Target, a glycosyltransferase from Gammaproteobacteria: MLYVSICIPTKNRSNYVKETVESILNDDVDKSEYEIVISDNSDNSDTENYAKELIMMGYNIVYYKNPEKGFYNSIKVLTLANGLFLKLQNDYSKFRCGGFRRLVDVVKLEIDEQPQIFFRTDLLESGIKRRHHR

Starting design, a 70-residue minibinder: MYFYDDGFVFRRDVNNPESIIDALYKAFKNGEEGDAAEDMEEFIKKNGEKEFEELLKELYEEIKKVIKKR

The two are predicted to dock like this:
Amino acid sequence: MLYVSICIPTKNRSNYVKETVESILNDDVDKSEYEIVISDNSDNSDTENYAKELIMMGYNIVYYKNPEKGFYNSIKVLTLANGLFLKLQNDYSKFRCGGFRRLVDVVKLEIDEQPQIFFRTDLLESGIKRRHHR
Amino acid sequence: MYFYDDGFVFRRDVNNPESIIDALYKAFKNGEEGDAAEDMEEFIKKNGEKEFEELLKELYEEIKKVIKKR
Repeated sequence: MLYVSICIPTKNRSNYVKETVESILNDDVDKSEYEIVISDNSDNSDTENYAKELIMMGYNIVYYKNPEKGFYNSIKVLTLANGLFLKLQNDYSKFRCGGFRRLVDVVKLEIDEQPQIFFRTDLLESGIKRRHHR
Repeated sequence: MYFYDDGFVFRRDVNNPESIIDALYKAFKNGEEGDAAEDMEEFIKKNGEKEFEELLKELYEEIKKVIKKR
């Protein structure tokens, strides 16, 4: 079952996207249980080419070169998703080892409860580390 | 790059539009940090609260359509 879609809006940050995606893949969750959705405002093909590589490796990737800019890119990435649970994921942040696996485990538990859901899978100390840079 | 694996995960098949719209808002706001939160704020300043609410309602309906296909 496709439990979760990790939705990544991005622009000109292919190296960051790679780190984010690797932090998902490295948890070795069953490929049938999740997908990664990328809505791309980039001016080059670096992220597109990376998405193609992941598809060739057998991962569930939804990639879209999006002409709509700004907030519309964040909107679009959610509309492309096919999973039961959606998570908007910033392209400058990544999961700790085991973090994505715990997310999937929690999602599978919550299906039976049918909750309205948001949760924190792993809480870092609040503060400056949560700021992103454009 | 940050370690940032907390966040908002929401279930798309909840048949309660107010709950989903609130979930979408919280997902975009992301503690007021991040590209999506900044872009959302800029959209609201430019277009107003009514247009923003209509956009989230449209998003909810689009997300709901995918559930019907399954």

Every structure and every effect on binding described here is a computational prediction, not a measurement.

## Variant 1

V14Y leaves computed binding about unchanged. In a binder loop, V14 rests against target P115 and Q116. The larger tyrosine keeps only P115, and neighbouring D13 loses its contact with target L84. The starting sequence remains the working design, the best so far and the base for the next variant.

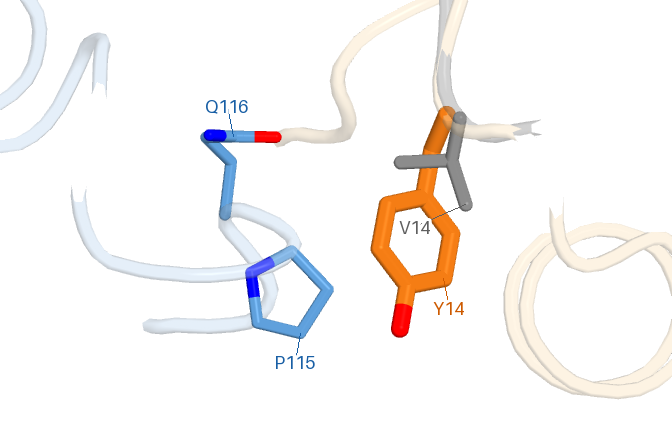
V14Y beside target P115 and Q116, with the old side chain in gray, the new one in orange and target residues in blue. Each close-up shows one of several predicted models, with close polar atoms joined by dashes; the description keeps to bonds found in a majority of the models.

## Variant 2

F3L+D6N+D35Q+E38R is predicted to bind worse. The binder gives up salt bridges from D35 to target R13 and R134, and from E38 to R134. Leucine at position 3 loses most of the packing against target K94 and R96, while position 6 stays marginal. Removing acids that face arginines is a plausible cost, but no single replacement can be blamed.

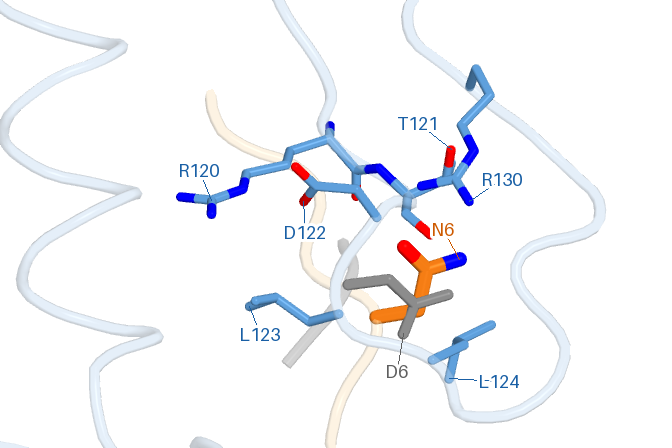
D6N near target R120, T121, D122, L123, L124 and R130.

## Variant 3

V9G+F28L+E42A+E62R comes out far behind in the prediction, with no reliable placement on the target. In the working design, V9 packs against target F85, K87, L103 and F119, and F28 against F71, S74, I75, L78 and L88. Shrinking both may weaken two hydrophobic anchors at once. E62, which touches target T79, and E42, which has no stable contact, could also contribute.

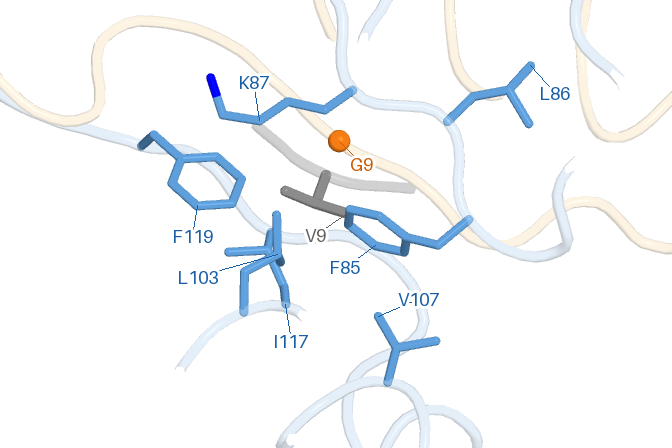
V9G among target F85, L86, K87, L103, V107, I117 and F119.

## Variant 4

With F3K+F8H+D35G+R70K, predicted affinity is higher, and this becomes the working design. K3 forms a backbone hydrogen bond with target K94, and adjacent Y4 now packs along target K94, F95 and R96. H8 only grazes target F118, where phenylalanine packed, and position 70 has little contact either way.

G35 gives up two salt bridges but also removes a negative charge close to target D91. That relief or the reseated N-terminal loop may explain the gain, though the replacements are not separated.

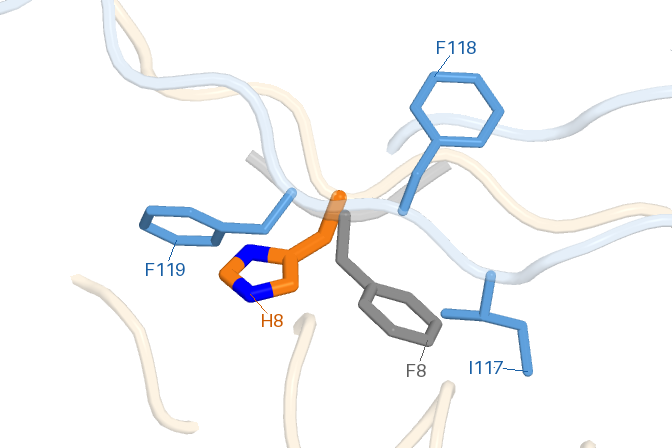
F8H beside target I117, F118 and F119.

## Variant 5

A27S outperforms the working design in silico and replaces it. Alanine and serine at this site in the binder's first helix both just brush target L88, so direct contact does not explain the gain. The effect may be indirect: binder D6 gains a hydrogen bond to target T121 and A23 settles against target F118, while E32 loses a hydrogen bond to the backbone of target R130.

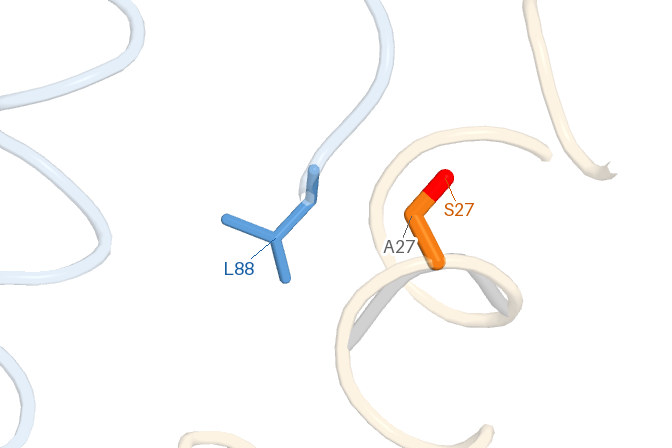
A27S next to target L88.

## Variant 6

Computed binding goes down sharply with K3A+D6Y+V9F+M40W. A3 loses the backbone hydrogen bond to target K94, and Y6 loses the salt bridge to target R96 and the hydrogen bond to T121. F9 extends its packing to target V107, and W40 stays on target F71. Binder D5 and G7 also lose hydrogen bonds, suggesting a loosened N-terminal loop without showing which replacement is responsible.

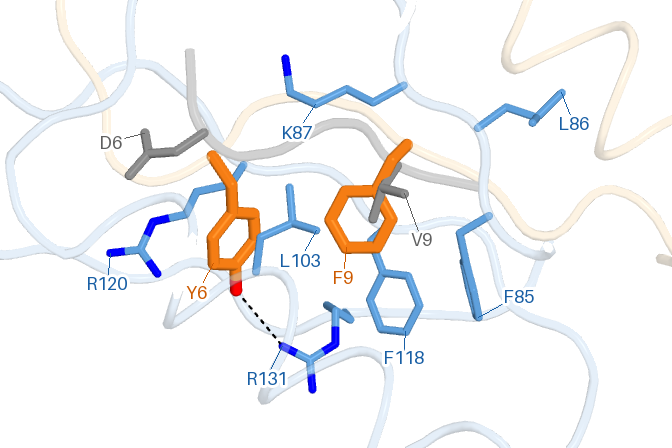
V9F and D6Y with target F85, L86, K87, L103, F118, R120 and R131.

## Variant 7

D13E is predicted to bind much worse. Aspartate in this binder loop lies against target L84, whereas glutamate, with the same charge and one more methylene, finds no stable contact. Farther away, D5 loses backbone hydrogen bonds to target K87 and Q89. The loop may depend on the shorter side chain for its shape.

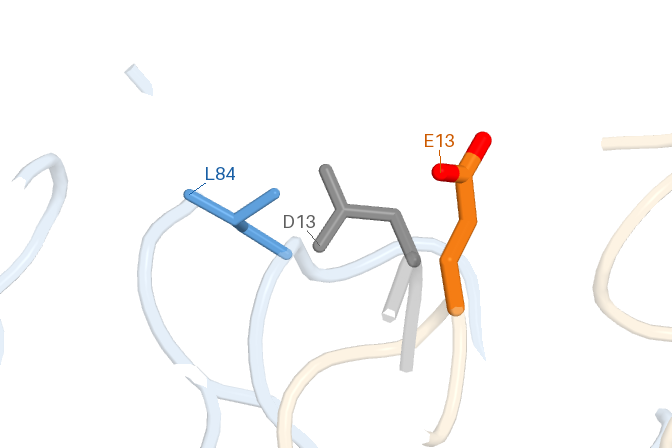
D13E beside target L84.

## Variant 8

V9F alone comes out ahead in the prediction and is carried forward. Phenylalanine keeps valine's contacts with target F85, K87 and L103, adds V106, V107 and F119, and forms a backbone hydrogen bond with F119. Binder R11 trades packing on target L84 for packing and backbone pairing with I117.

The ring appears to fill a hydrophobic pocket that valine only partly occupies. The drop in variant 6 therefore probably stems from the other replacements, or from the combination.

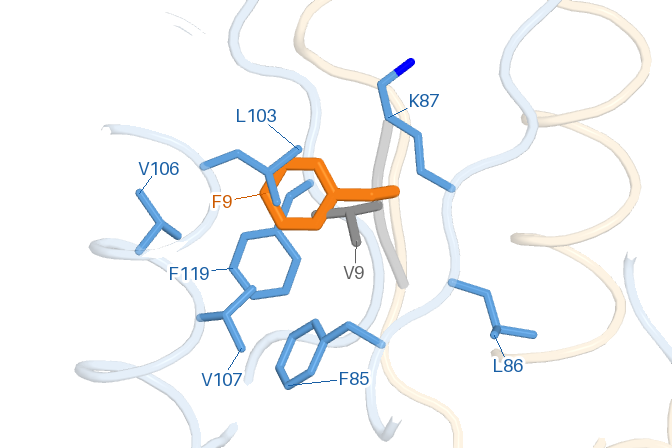
V9F among target F85, L86, K87, L103, V106, V107 and F119.

## Variant 9

M40L underperforms in silico by a wide margin. Both side chains pack against target F71 from the binder's second helix, so that contact alone does not explain the result. Elsewhere, H8 loses backbone pairing with target F119, and R11 and N16 come off target I117. Branched leucine may fit less well than flexible methionine and shift the binder.

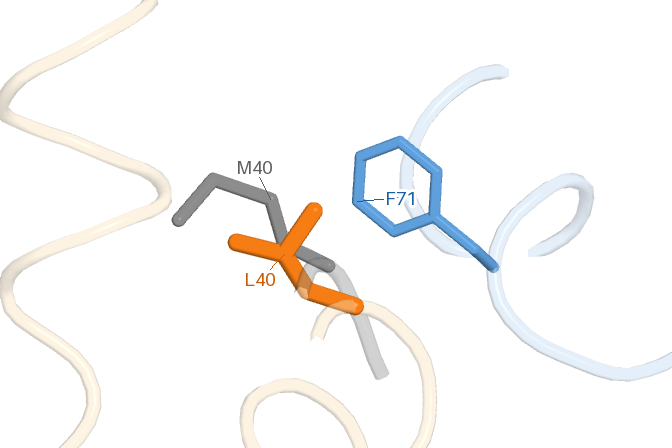
M40L against target F71.

## Variant 10

Predicted affinity is far lower for V14Y+N16W+F28L+G31I. Positions 14 and 16 both leave target I117, and L28 no longer reaches target F71 or L78. I31 picks up target P9, L88 and N90, but the binder shifts and K3 loses its backbone hydrogen bond to target K94. The new packing apparently cannot offset these combined losses.

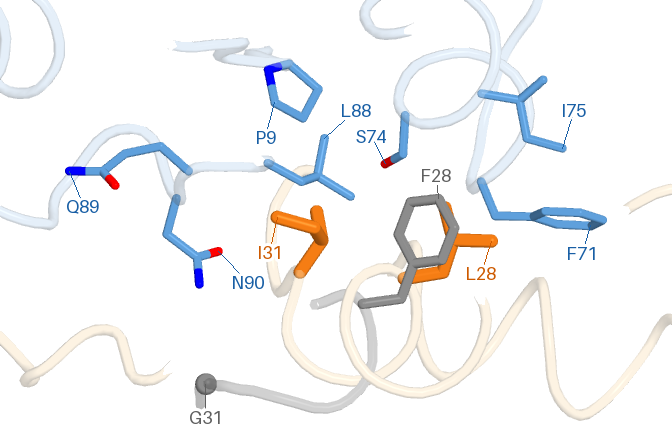
F28L and G31I with target P9, F71, S74, I75, L88, Q89 and N90.

## Variant 11

V14K is predicted to bind far worse, and no convincing complex emerges. Binder V14 packs against target I117 in the working design, and a charged lysine may be a poor partner for that nonpolar side chain. Tyrosine was tolerated here in the starting design, so charge is a likelier problem than size alone.

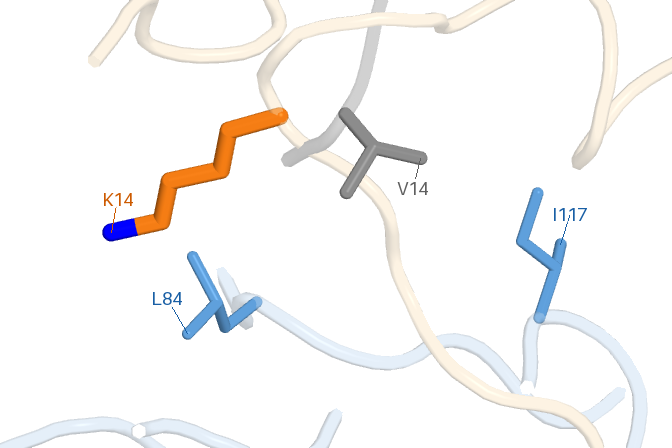
V14K laid onto the working design's pose, near target L84 and I117.

## Variant 12

For I63V, computed binding falls steeply and the binder's placement becomes uncertain. I63 reaches from the third helix to target L86. Valine is one carbon shorter and might leave a gap there or within the binder, but without a dependable structure the cause stays open.

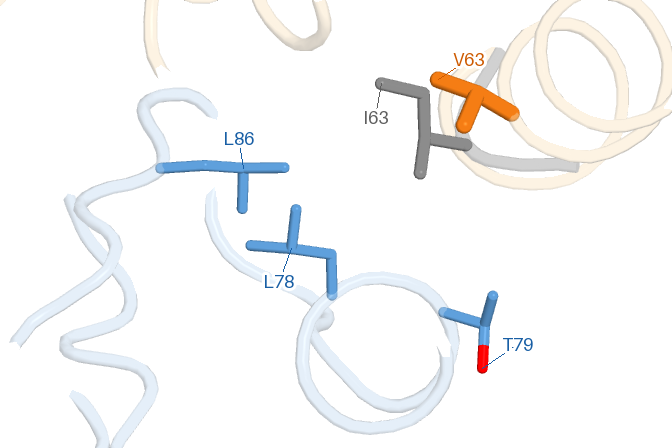
I63V laid onto the working design's pose, near target L78, T79 and L86.

## Variant 13

Y2K+H8V+F9N+E38K comes out well behind in the prediction. Polar N9 leaves the hydrophobic pocket and hydrogen bonds to target D122, while V8 and F10 move onto parts of that pocket. The binder shifts, losing backbone pairing with target F119 and L86, as if its loop has slipped out of register. K2 also loses contact with target R130, and K38 cannot keep the salt bridge to target R134.

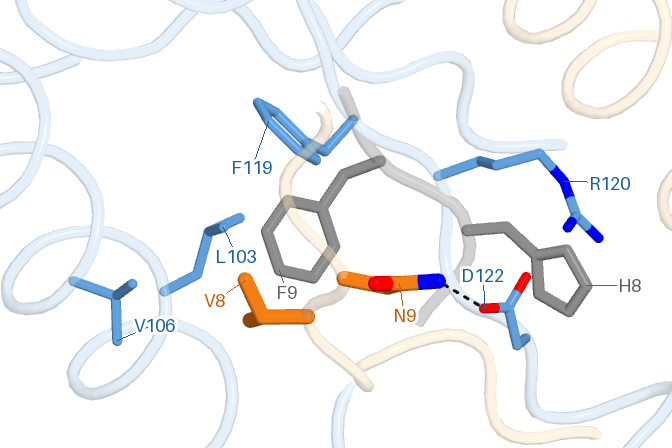
F9N and H8V, with the old binder laid onto the new pose, near target L103, V106, F119, R120 and D122.

## Variant 14

With F28I, predicted affinity is much lower. Isoleucine in the binder's first helix keeps target F71 and S74 but loses I75, L78 and L88, and H8 no longer pairs with the backbone of target F119. Hydrophobicity alone seems insufficient: the patch appears to need the reach of a ring, consistent with the reduced contacts of L28 in variant 10.

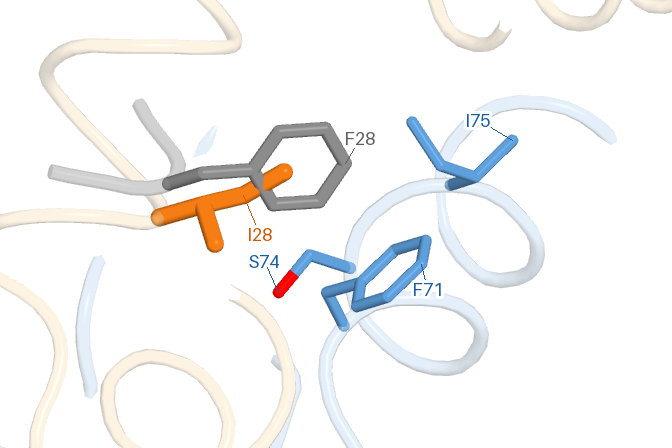
F28I, with the old binder laid onto the new pose, beside target F71, S74 and I75.

## Variant 15

D6W underperforms badly in silico, yielding no trustworthy binding arrangement. Binder D6 lies against target F95, R96 and G99 and forms a salt bridge with R96. Tryptophan removes the charge and adds considerable bulk, either of which could unseat the loop. Variant 6 also put an aromatic residue here and fell behind, though with other changes present.

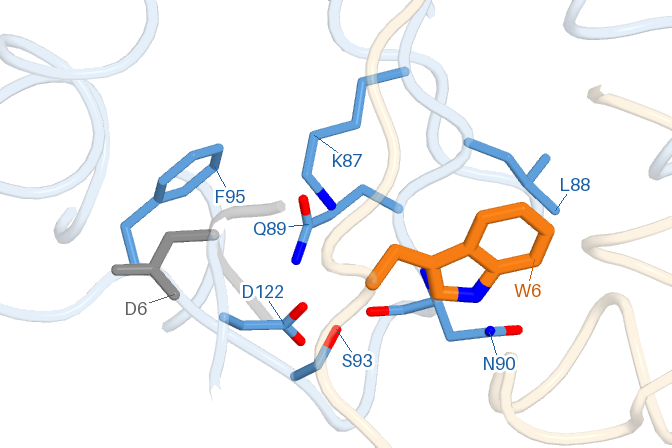
D6W laid onto the working design's pose, near target K87, L88, Q89, N90, S93, F95 and D122.

## Variant 16

R12N is predicted to bind much worse, with no well-defined position on the target. Binder R12 hydrogen bonds to the backbone of target A81 and G83, pairs its own backbone with L84, and packs against L86. Asparagine can also donate hydrogen bonds but is probably too short to span these sites.

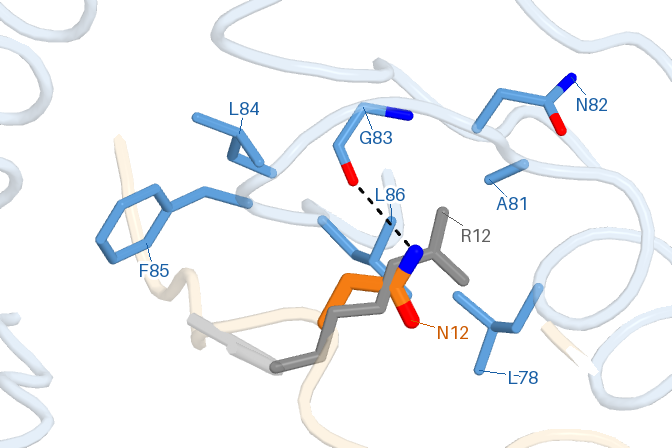
R12N with target L78, A81, N82, G83, L84, F85 and L86.

## Variant 17

Computed binding goes down with D5S. Serine still hydrogen bonds to target K87 and Q89 and keeps the backbone pairing with K94, but it cannot form aspartate's salt bridge to K87. Neighbouring D6 loses its own salt bridge to target R96. Charge pairing therefore seems to add something that neutral hydrogen bonds do not replace.

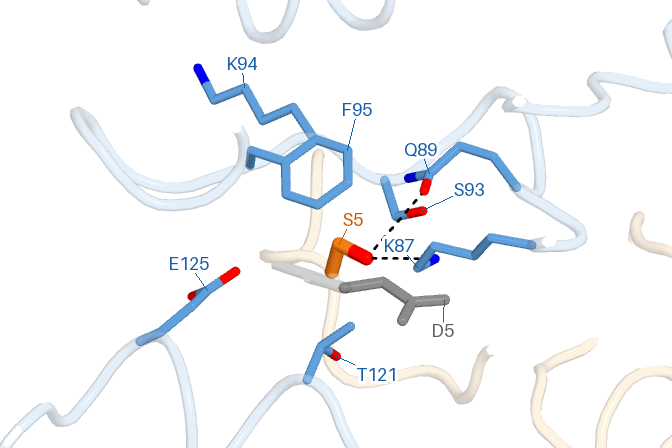
D5S among target K87, Q89, S93, K94, F95, T121 and E125.

## Variant 18

E33V comes out far behind in the prediction. In the loop after the binder's first helix, E33 only skims target Y92, R130, R131 and H132. Valine instead packs against target P9 and N90, the binder shifts, and D5 loses backbone hydrogen bonds to target K87 and Q89. The new contact may draw the binder away from a better arrangement.

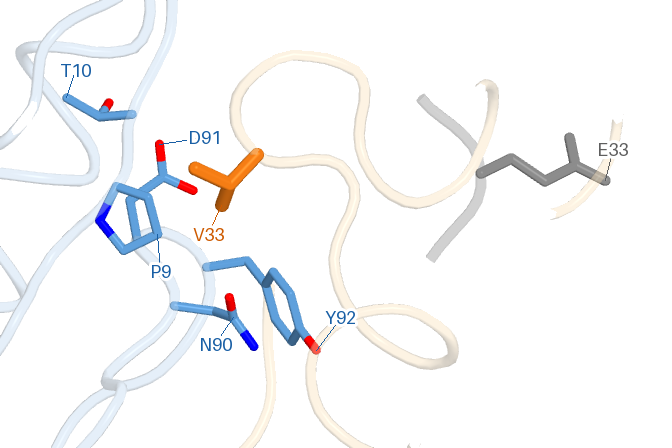
E33V, with the old binder laid onto the new pose, near target P9, T10, N90, D91 and Y92.

## The resulting design

The best design overall is variant 8, which carries F3K+F8H+V9F+A27S+D35G+R70K. It is predicted to bind far better than the start, with a confidently modelled interface.

Final sequence: MYKYDDGHFFRRDVNNPESIIDALYKSFKNGEEGGAAEDMEEFIKKNGEKEFEELLKELYEEIKKVIKKK

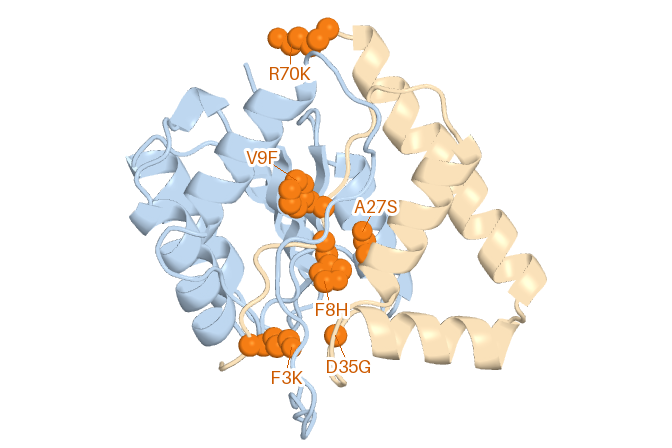
The whole final complex, with the target in pale blue, the binder in pale orange and side chains that differ from the start as orange spheres.

The predictions favor an extended binder loop that pairs its backbone with target K94, L86, L84, F119 and I117, supported by two aromatic anchors. Binder F9 fills the pocket around target F85, L103, V106, V107 and F119, and F28 covers the patch around target F71, I75, L78 and L88. Methionine at binder position 40, isoleucine at 63 and an uncharged residue such as valine at 14 are preferred beside target F71, L86 and I117, respectively.

Among polar residues, the predictions favor binder aspartates at 5 and 6 facing target K87 and R96, a long arginine at 12 reaching the target backbone, aspartate at 13 and serine at 27. Acids at 38 and 39 pair with target R134, though neither is tested alone.

They disfavor shrinking the anchors, adding bulk at position 6, and putting valine in place of E33. Even conservative replacements such as D13E, M40L and I63V carry large predicted penalties, and new local contacts tend not to pay off when the extended loop loses its hydrogen bonds to the target.